# Binding a helical face of a plant PCI domain protein

The site on this PCI domain-containing protein from flowering plants (Mesangiospermae) mixes valines, a leucine and aromatic rings with acidic and basic side chains. A binder has to cover the nonpolar surface without stranding those charges away from water. Structures and outcomes here are computed predictions with no experiments behind them.

Target sequence: MDPKLTEVAQLFERFKAAFVRNDFDTCSNFLSQLKVKLTEFGSLPPLFQDTPNAVKELTLARDIYEHAVVLSVKIEDQDAFERDFFQLKSYYVDARYVINCLN

Starting minibinder, 86 residues: MSKKEELKEELKEIIEILKELLKKIEGPDPNDPNYDLFNFLKELNNVIKGFHDNDDPPKDIDFYKTMKFFLVQLLIDDHPFFDFFQ

Backbone model:
């Protein structure tokens, strides 16, 4: 398994644990780290590079941004909602073709 | 109309928009590419319903107006055929 993918997945599990217990400050901290690490994935919008783990990278990133949007609603952070919703929309509109074709 | 009543109306409108979006995804299948979208919209709807039913709801009405705008864009973009228009 790709070490970068594993690292992001493990960090996201820690984010989800904080999310379930409503520790939104910890969630925001983990989310900032997750977003930095996501920039290292070439398969994500807008690059859509063909990588060995493209489907897993796209799926993980989509799940992270889904949680990011819900977090922004729970804390009423309008700027975060707008940014994260626009990012998430590309995974349902632009990335769907890549995910479906590779599956 | 009071600000509390106006906020409650905005939340109600968001709930209705989310219900319409969930109808379009109809019958979630874990193998369906839209399965994660269905679960996301369902979770969002649960959060908004919680706010709507609270006697002391959130106070930032401008946030919910922004949220409604973006959700309406998803509803208007009624397109199982995104690939067709690309």
């Amino acid at each position: 398994m790709d070490p970068k993918l594993t690292e992001v997945a493990q960090l996201f599990e820690r984010f989800k644990a904080a999310f379930v217990r409503n520790d939104f400050d910890t969630c925001s901290n983990f989310l900032s780290q997750l977003k930095v690490k996501l920039t290292e994935f070439g398969s994500l919008p807008p690059l859509f590079q063909d990588t060995p783990n493209a489907v897993k990278e796209l799926t993980l990133a989509r799940d992270i941004y889904e949680h990011a949007v819900v977090l922004s609603v729970k804390i009423e952070d309008q700027d975060a909602f707008e940014r994260d919703f626009f990012q998430l929309k590309s995974y349902y509109v632009d990335a769907r073709y890549v995910i479906n074709c590779l599956n | 109309m009071s600000k509390k009543e106006e906020l409650k109306e905005e939340l109600k409108e968001i709930i209705e928009i989310l219900k319409e979006l969930l109808k379009k995804i109809e019958g979630p299948d874990p193998n369906d590419p839209n399965y994660d979208l269905f679960n996301f919209l369902k979770e969002l709807n649960n959060v908004i319903k919680g706010f709507h039913d609270n006697d002391d709801p959130p106070k930032d009405i401008d946030f919910y107006k922004t949220m409604k705008f973006f959700l309406v864009q998803l509803l208007i973009d009624d397109h199982p055929f995104f690939d067709f228009f690309q």

The binder presents helices 2 and 3 and nearby loops to the site. All mutations are in the binder, and each variant is built on and compared with the parent, the best design up to that point.

## The edges of the site and helix 3

The first variant has serine in place of Asp36, arginine in place of Phe51 and tyrosine in place of Phe81, and its predicted affinity is higher than the parent's. On helix 2, Ser36 trades a salt bridge with target Arg62 for hydrogen bonds to both Arg62 and Glu66, plausibly because a neutral hydroxyl suits either charge. Arg51, where phenylalanine only grazed the target, pairs with target Glu76 and hydrogen bonds to the backbone of Val73 and Lys74. The loop residue Tyr81 gains contact with target Tyr92 and Arg96. The mutations share the credit, and this variant becomes the parent.

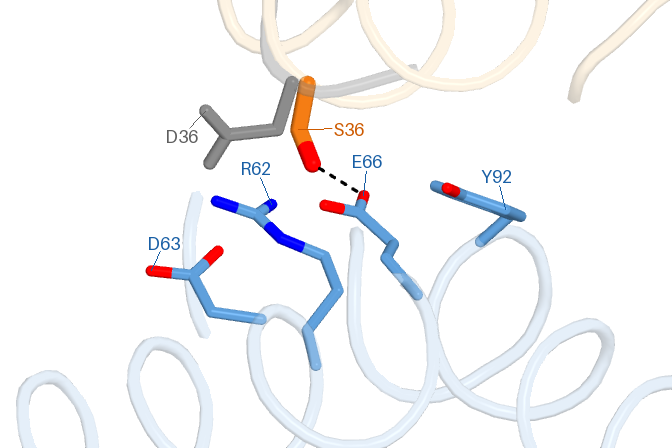
Serine in place of Asp36 beside target Arg62, Asp63, Glu66 and Tyr92, with the old side chain gray, the new one orange and target residues blue. Throughout, dashed lines are the polar contacts of just the one model drawn; the text counts only contacts that most of the models share.

Relative to the parent, asparagine in place of Asp60, aspartate in place of His79 and isoleucine in place of Phe82 are predicted to leave complex formation about the same. Among these loop residues, Asn60 gains a backbone hydrogen bond to target Glu76, Asp79 gives up contact with target Val93, and position 82 has no stable partner either way. Gains and losses may cancel, and the parent stays.

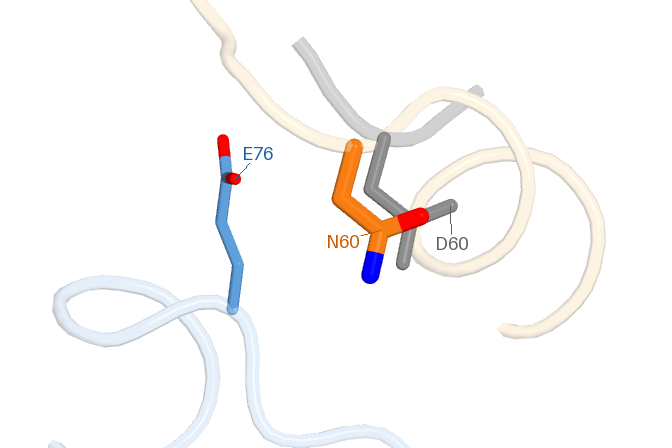
Asparagine in place of Asp60, with target Glu76.

In this binder, aspartate in place of Arg51, leucine in place of Met67 and tryptophan in place of His79 reduce predicted binding. Asp51 loses all of the arginine's contacts and brings a like charge toward target Glu76. Leu67 on helix 3 keeps target Phe81 but loses Val73. Trp79 adds target Lys89 and Tyr92, apparently without making up the difference.

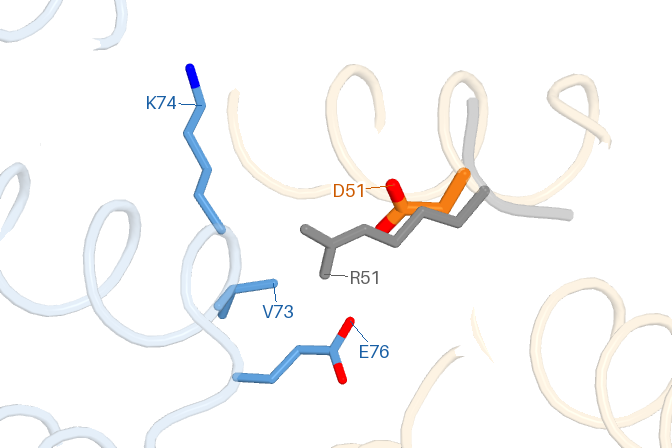
Aspartate in place of Arg51, with target Val73, Lys74 and Glu76.

For the variant with methionine in place of Leu37, lysine in place of Phe70 and phenylalanine in place of Leu74, computed affinity is higher. Met37 keeps the contact with target Tyr92. On helix 3, Lys70 lies against target Phe81, Glu82 and Phe85 as the ring did, and its charge may suit the glutamate, although no salt bridge appears. Binder Phe74 rests on target Phe85 and Lys89, where leucine only brushed Phe85. Their separate contributions are unknown, and all three carry forward in the new parent.

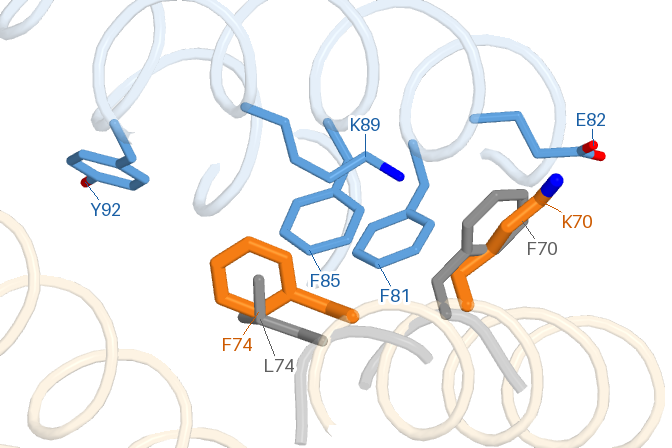
Lysine in place of Phe70 and phenylalanine in place of Leu74, with target Phe81, Glu82, Phe85, Lys89 and Tyr92.

## The two helices over the nonpolar strip

With isoleucine in place of Met37, alanine in place of Phe40 and glycine in place of Pro58, the modelled hold on the target loosens sharply. Phe40 on helix 2 spans target Glu66, Val69, Val70, Phe85, Leu88 and Tyr92, a mostly nonpolar patch that alanine can hardly reach. That loss is the likeliest cause, since Ile37 adds target Leu88 and position 58 remains marginal.

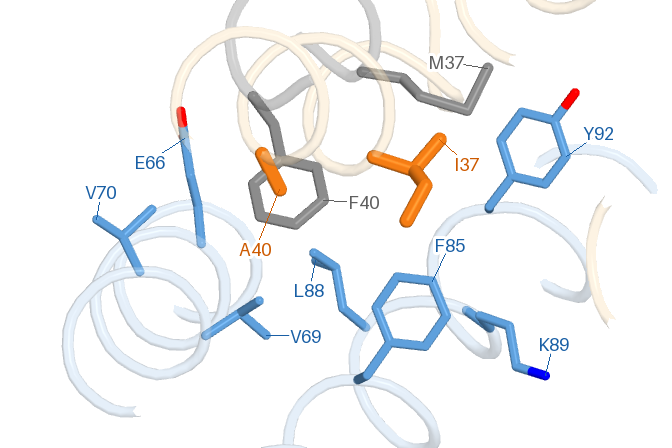
Alanine in place of Phe40 and isoleucine in place of Met37, with target Glu66, Val69, Val70, Phe85, Leu88 and Tyr92.

Leucine in place of Ile48, methionine in place of Asp60 and leucine in place of Phe63 give a variant whose predicted affinity is far lower. In the parent, Phe63 on helix 3 sits among target Ser72, Val73, Glu76, Asp77, Gln78 and Phe81, and Asp60 makes a backbone hydrogen bond to Glu76. The binder now shifts, and none of the new residues keeps a stable contact.

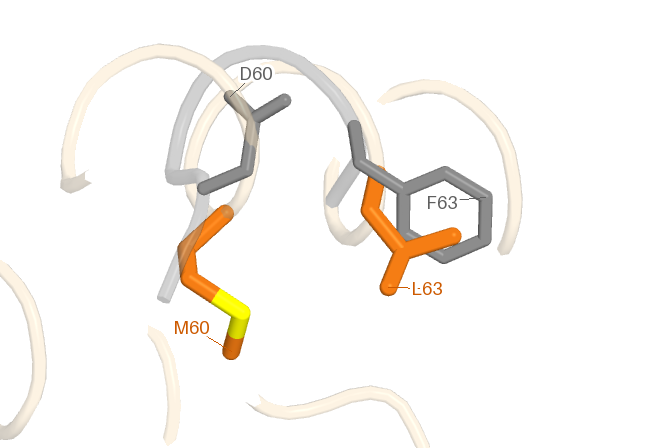
Leucine in place of Phe63 and methionine in place of Asp60, with the parent overlaid on the new pose and no target residue near enough to draw.

Asparagine in place of Phe40, tyrosine in place of Glu43 and methionine in place of Tyr81 are predicted to strongly disfavor complex formation. No reliable pose emerges, so the new contacts are unknown. A small amide is probably poor cover for the nonpolar patch, but the parent's Glu43 contact with target Val70 and Tyr81 contacts with target Tyr92 and Arg96 are also at stake.

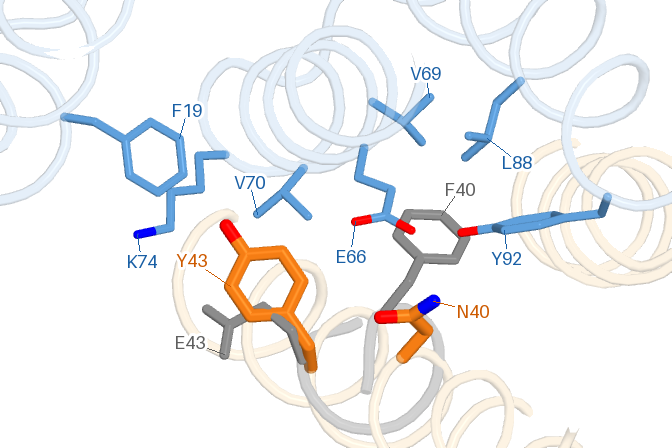
Asparagine in place of Phe40 and tyrosine in place of Glu43, overlaid on the parent's pose near target Glu66, Val69, Val70, Leu88 and Tyr92.

Glutamate in place of Ser36, tryptophan in place of Phe40 and alanine in place of Leu71 greatly reduce modelled binding. The binder again cannot be placed with confidence. Tryptophan may be too bulky for the patch, or Glu36 may repel target Glu66, the serine's former partner. Leu71 had only a glancing contact with target Phe85.

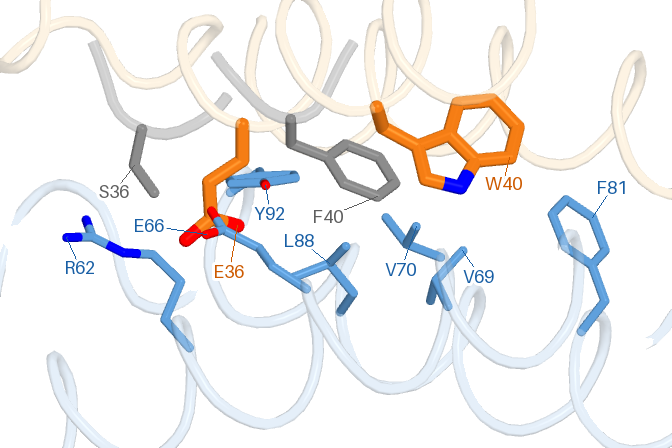
Tryptophan in place of Phe40 and glutamate in place of Ser36, overlaid on the parent's pose near target Arg62, Glu66, Val69, Val70, Leu88 and Tyr92.

## The binder's loops and neighboring helices

For the variant with alanine in place of Pro58, serine in place of Asp62 and histidine in place of Tyr81, computed affinity is similar, and the parent stays. Ala58 remains marginal, while Ser62 on helix 3 gains a hydrogen bond to target Gln78. His81 loses target Tyr92 and Arg96, and the Arg51 salt bridge and Asp60 contacts with target Glu76 also go. These peripheral interactions therefore look replaceable.

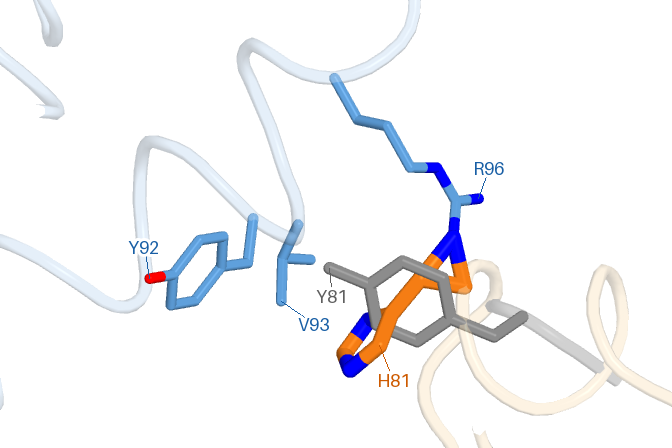
Histidine in place of Tyr81, with target Tyr92, Val93 and Arg96.

With phenylalanine in place of Ile48, threonine in place of Phe63 and asparagine in place of Thr66, the predicted hold becomes much looser. The pose shifts, Thr63 retains only target Glu76, and Asn66 loses the hydrogen bond to target Gln78. Phe48 on helix 2 reaches target Val73 and Phe81, but seems no substitute for a ring at 63.

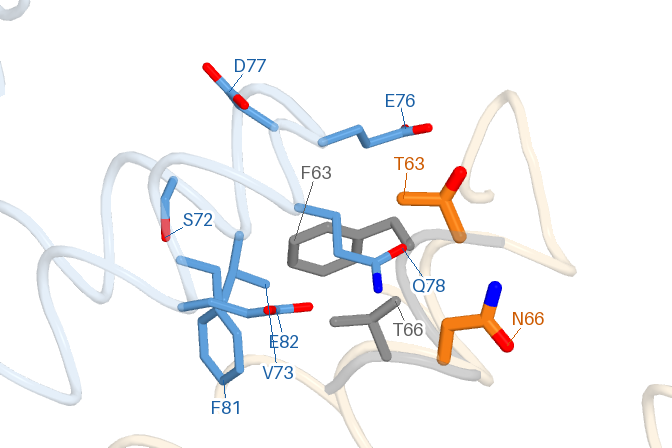
Threonine in place of Phe63 and asparagine in place of Thr66, with target Ser72, Val73, Glu76, Asp77, Gln78, Phe81 and Glu82.

With glutamine in place of Asn34, glutamate in place of Phe40 and arginine in place of Phe63, affinity is expected to be far lower. There is no dependable pose. Asn34 only skimmed target Arg96, so the likelier cause is exchanging both rings for charges, which are costly to bury.

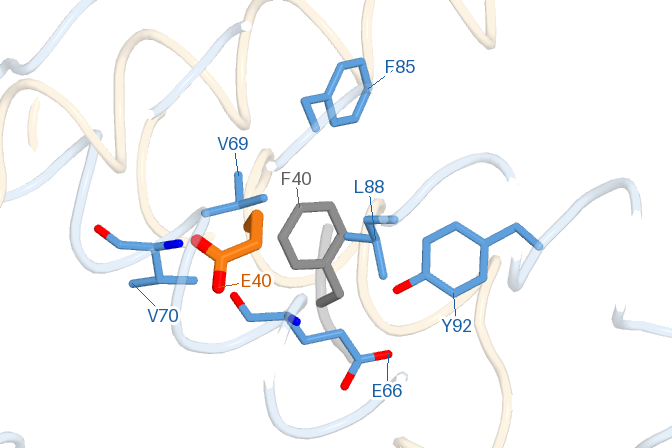
Glutamate in place of Phe40, overlaid on the parent's pose near target Glu66, Val69, Val70, Phe85, Leu88 and Tyr92.

Aspartate in place of Leu44, leucine in place of Pro58 and glutamine in place of Phe74 heavily disfavor the modelled complex. The binder finds no settled position. Leu44 on helix 2 covered target Val70 and Val73, and binder Phe74 covered target Phe85, so polar replacements probably suit neither spot.

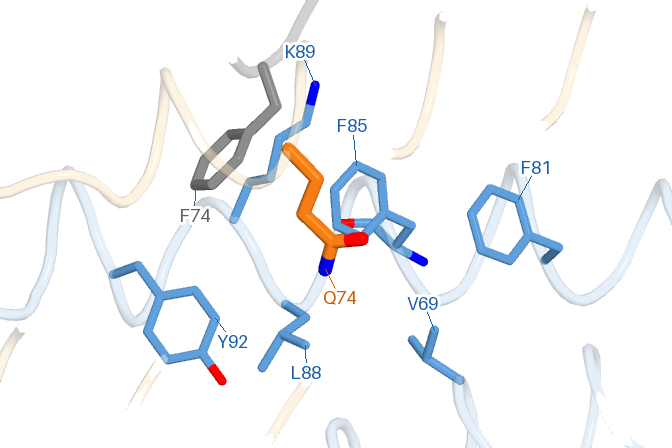
Glutamine in place of Phe74, overlaid on the parent's pose near target Phe81, Phe85, Leu88, Lys89 and Tyr92.

Glutamine in place of Pro33, histidine in place of Lys59 and aspartate in place of Tyr81 sharply reduce predicted binding. The pose moves, and these loop positions lose, respectively, contact with target Asn100, a backbone hydrogen bond to Glu76, and contact with Tyr92 and Arg96. Histidine at 81 shed that last pair without a net cost, so the contacts alone do not explain so large a drop.

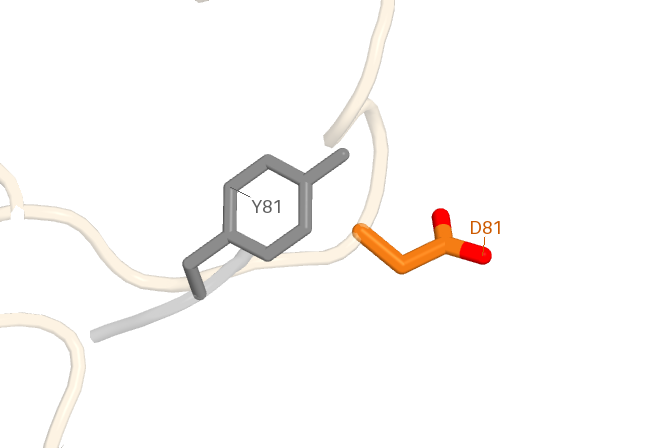
Aspartate in place of Tyr81, with the parent overlaid on the new pose and no target residue near enough to draw.

For the variant with leucine in place of Met37, leucine in place of Phe63 and asparagine in place of Tyr81, computed affinity is lower. Leu37 keeps target Tyr92, while Asn81 only grazes target Arg96. Leu63 holds target Glu76, Gln78 and Phe81 but misses Ser72, Val73 and Asp77, suggesting that it fills the ring's space only partly.

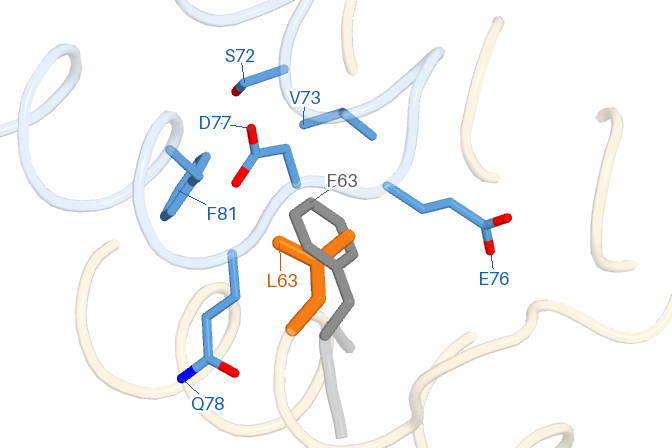
Leucine in place of Phe63, with target Ser72, Val73, Glu76, Asp77, Gln78 and Phe81.

## Helix 3 along the target's phenylalanines

With phenylalanine in place of Met67, methionine in place of Leu71 and aspartate in place of Phe74, the modelled hold slackens greatly. No trustworthy pose results. A rigid ring may not fit where flexible Met67 met target Val73 and Phe81, and Asp74 offers target Phe85 little nonpolar surface, despite nearby Lys89.

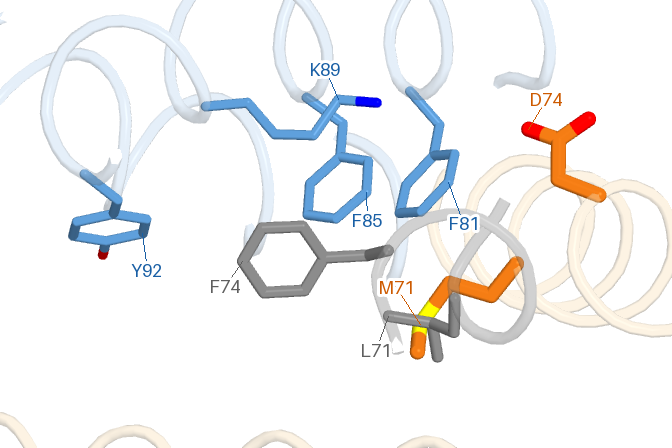
Aspartate in place of Phe74 and methionine in place of Leu71, overlaid on the parent's pose near target Phe81, Phe85, Lys89 and Tyr92.

With arginine in place of Lys59, leucine in place of Phe63 and glutamine in place of Phe74, predicted affinity is far lower. The pose is uncertain. Arginine preserves the charge at 59, so losing both helix 3 rings, which met target Phe81 and Phe85, is the more plausible cause.

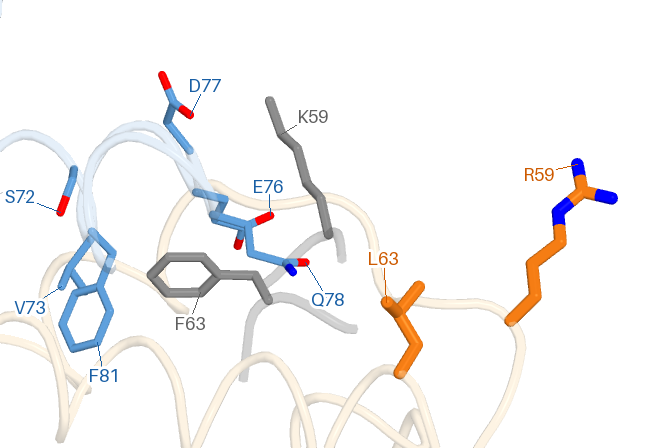
Leucine in place of Phe63 and arginine in place of Lys59, overlaid on the parent's pose near target Ser72, Val73, Glu76, Asp77, Gln78 and Phe81.

## The whole interface

The best design is the fourth variant, carrying Ser36, Met37, Arg51, Lys70, Phe74 and Tyr81. It is predicted to bind far better than the start, with a confidently modelled interface.

Final sequence: MSKKEELKEELKEIIEILKELLKKIEGPDPNDPNYSMFNFLKELNNVIKGRHDNDDPPKDIDFYKTMKFKLVQFLIDDHPYFDFFQ

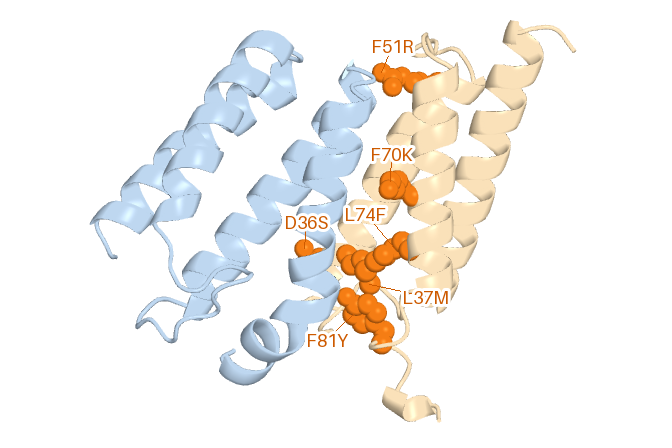
The final complex, with the target pale blue, the binder pale orange and side chains that differ from the start as orange spheres.

The predictions favor a nonpolar center, with binder Phe40 over target Val69, Val70 and Leu88, and binder Phe63 between target Val73, Phe81 and the Glu76 loop. Every variant replacing either ring fares worse, although always alongside other mutations. Binder Leu44 and Met67 extend the cover with aliphatic chains, and Phe74 adds a ring against target Phe85.

At the edges, the predictions favor a small hydroxyl at binder position 36, arginine at 51 near target Glu76, and lysine at 70 near target Glu82. Tyrosine or histidine serves at binder position 81. They argue against small, polar or charged residues at 40 and 63, tryptophan at 40, aspartate at 44 or 51, and polar residues at 74.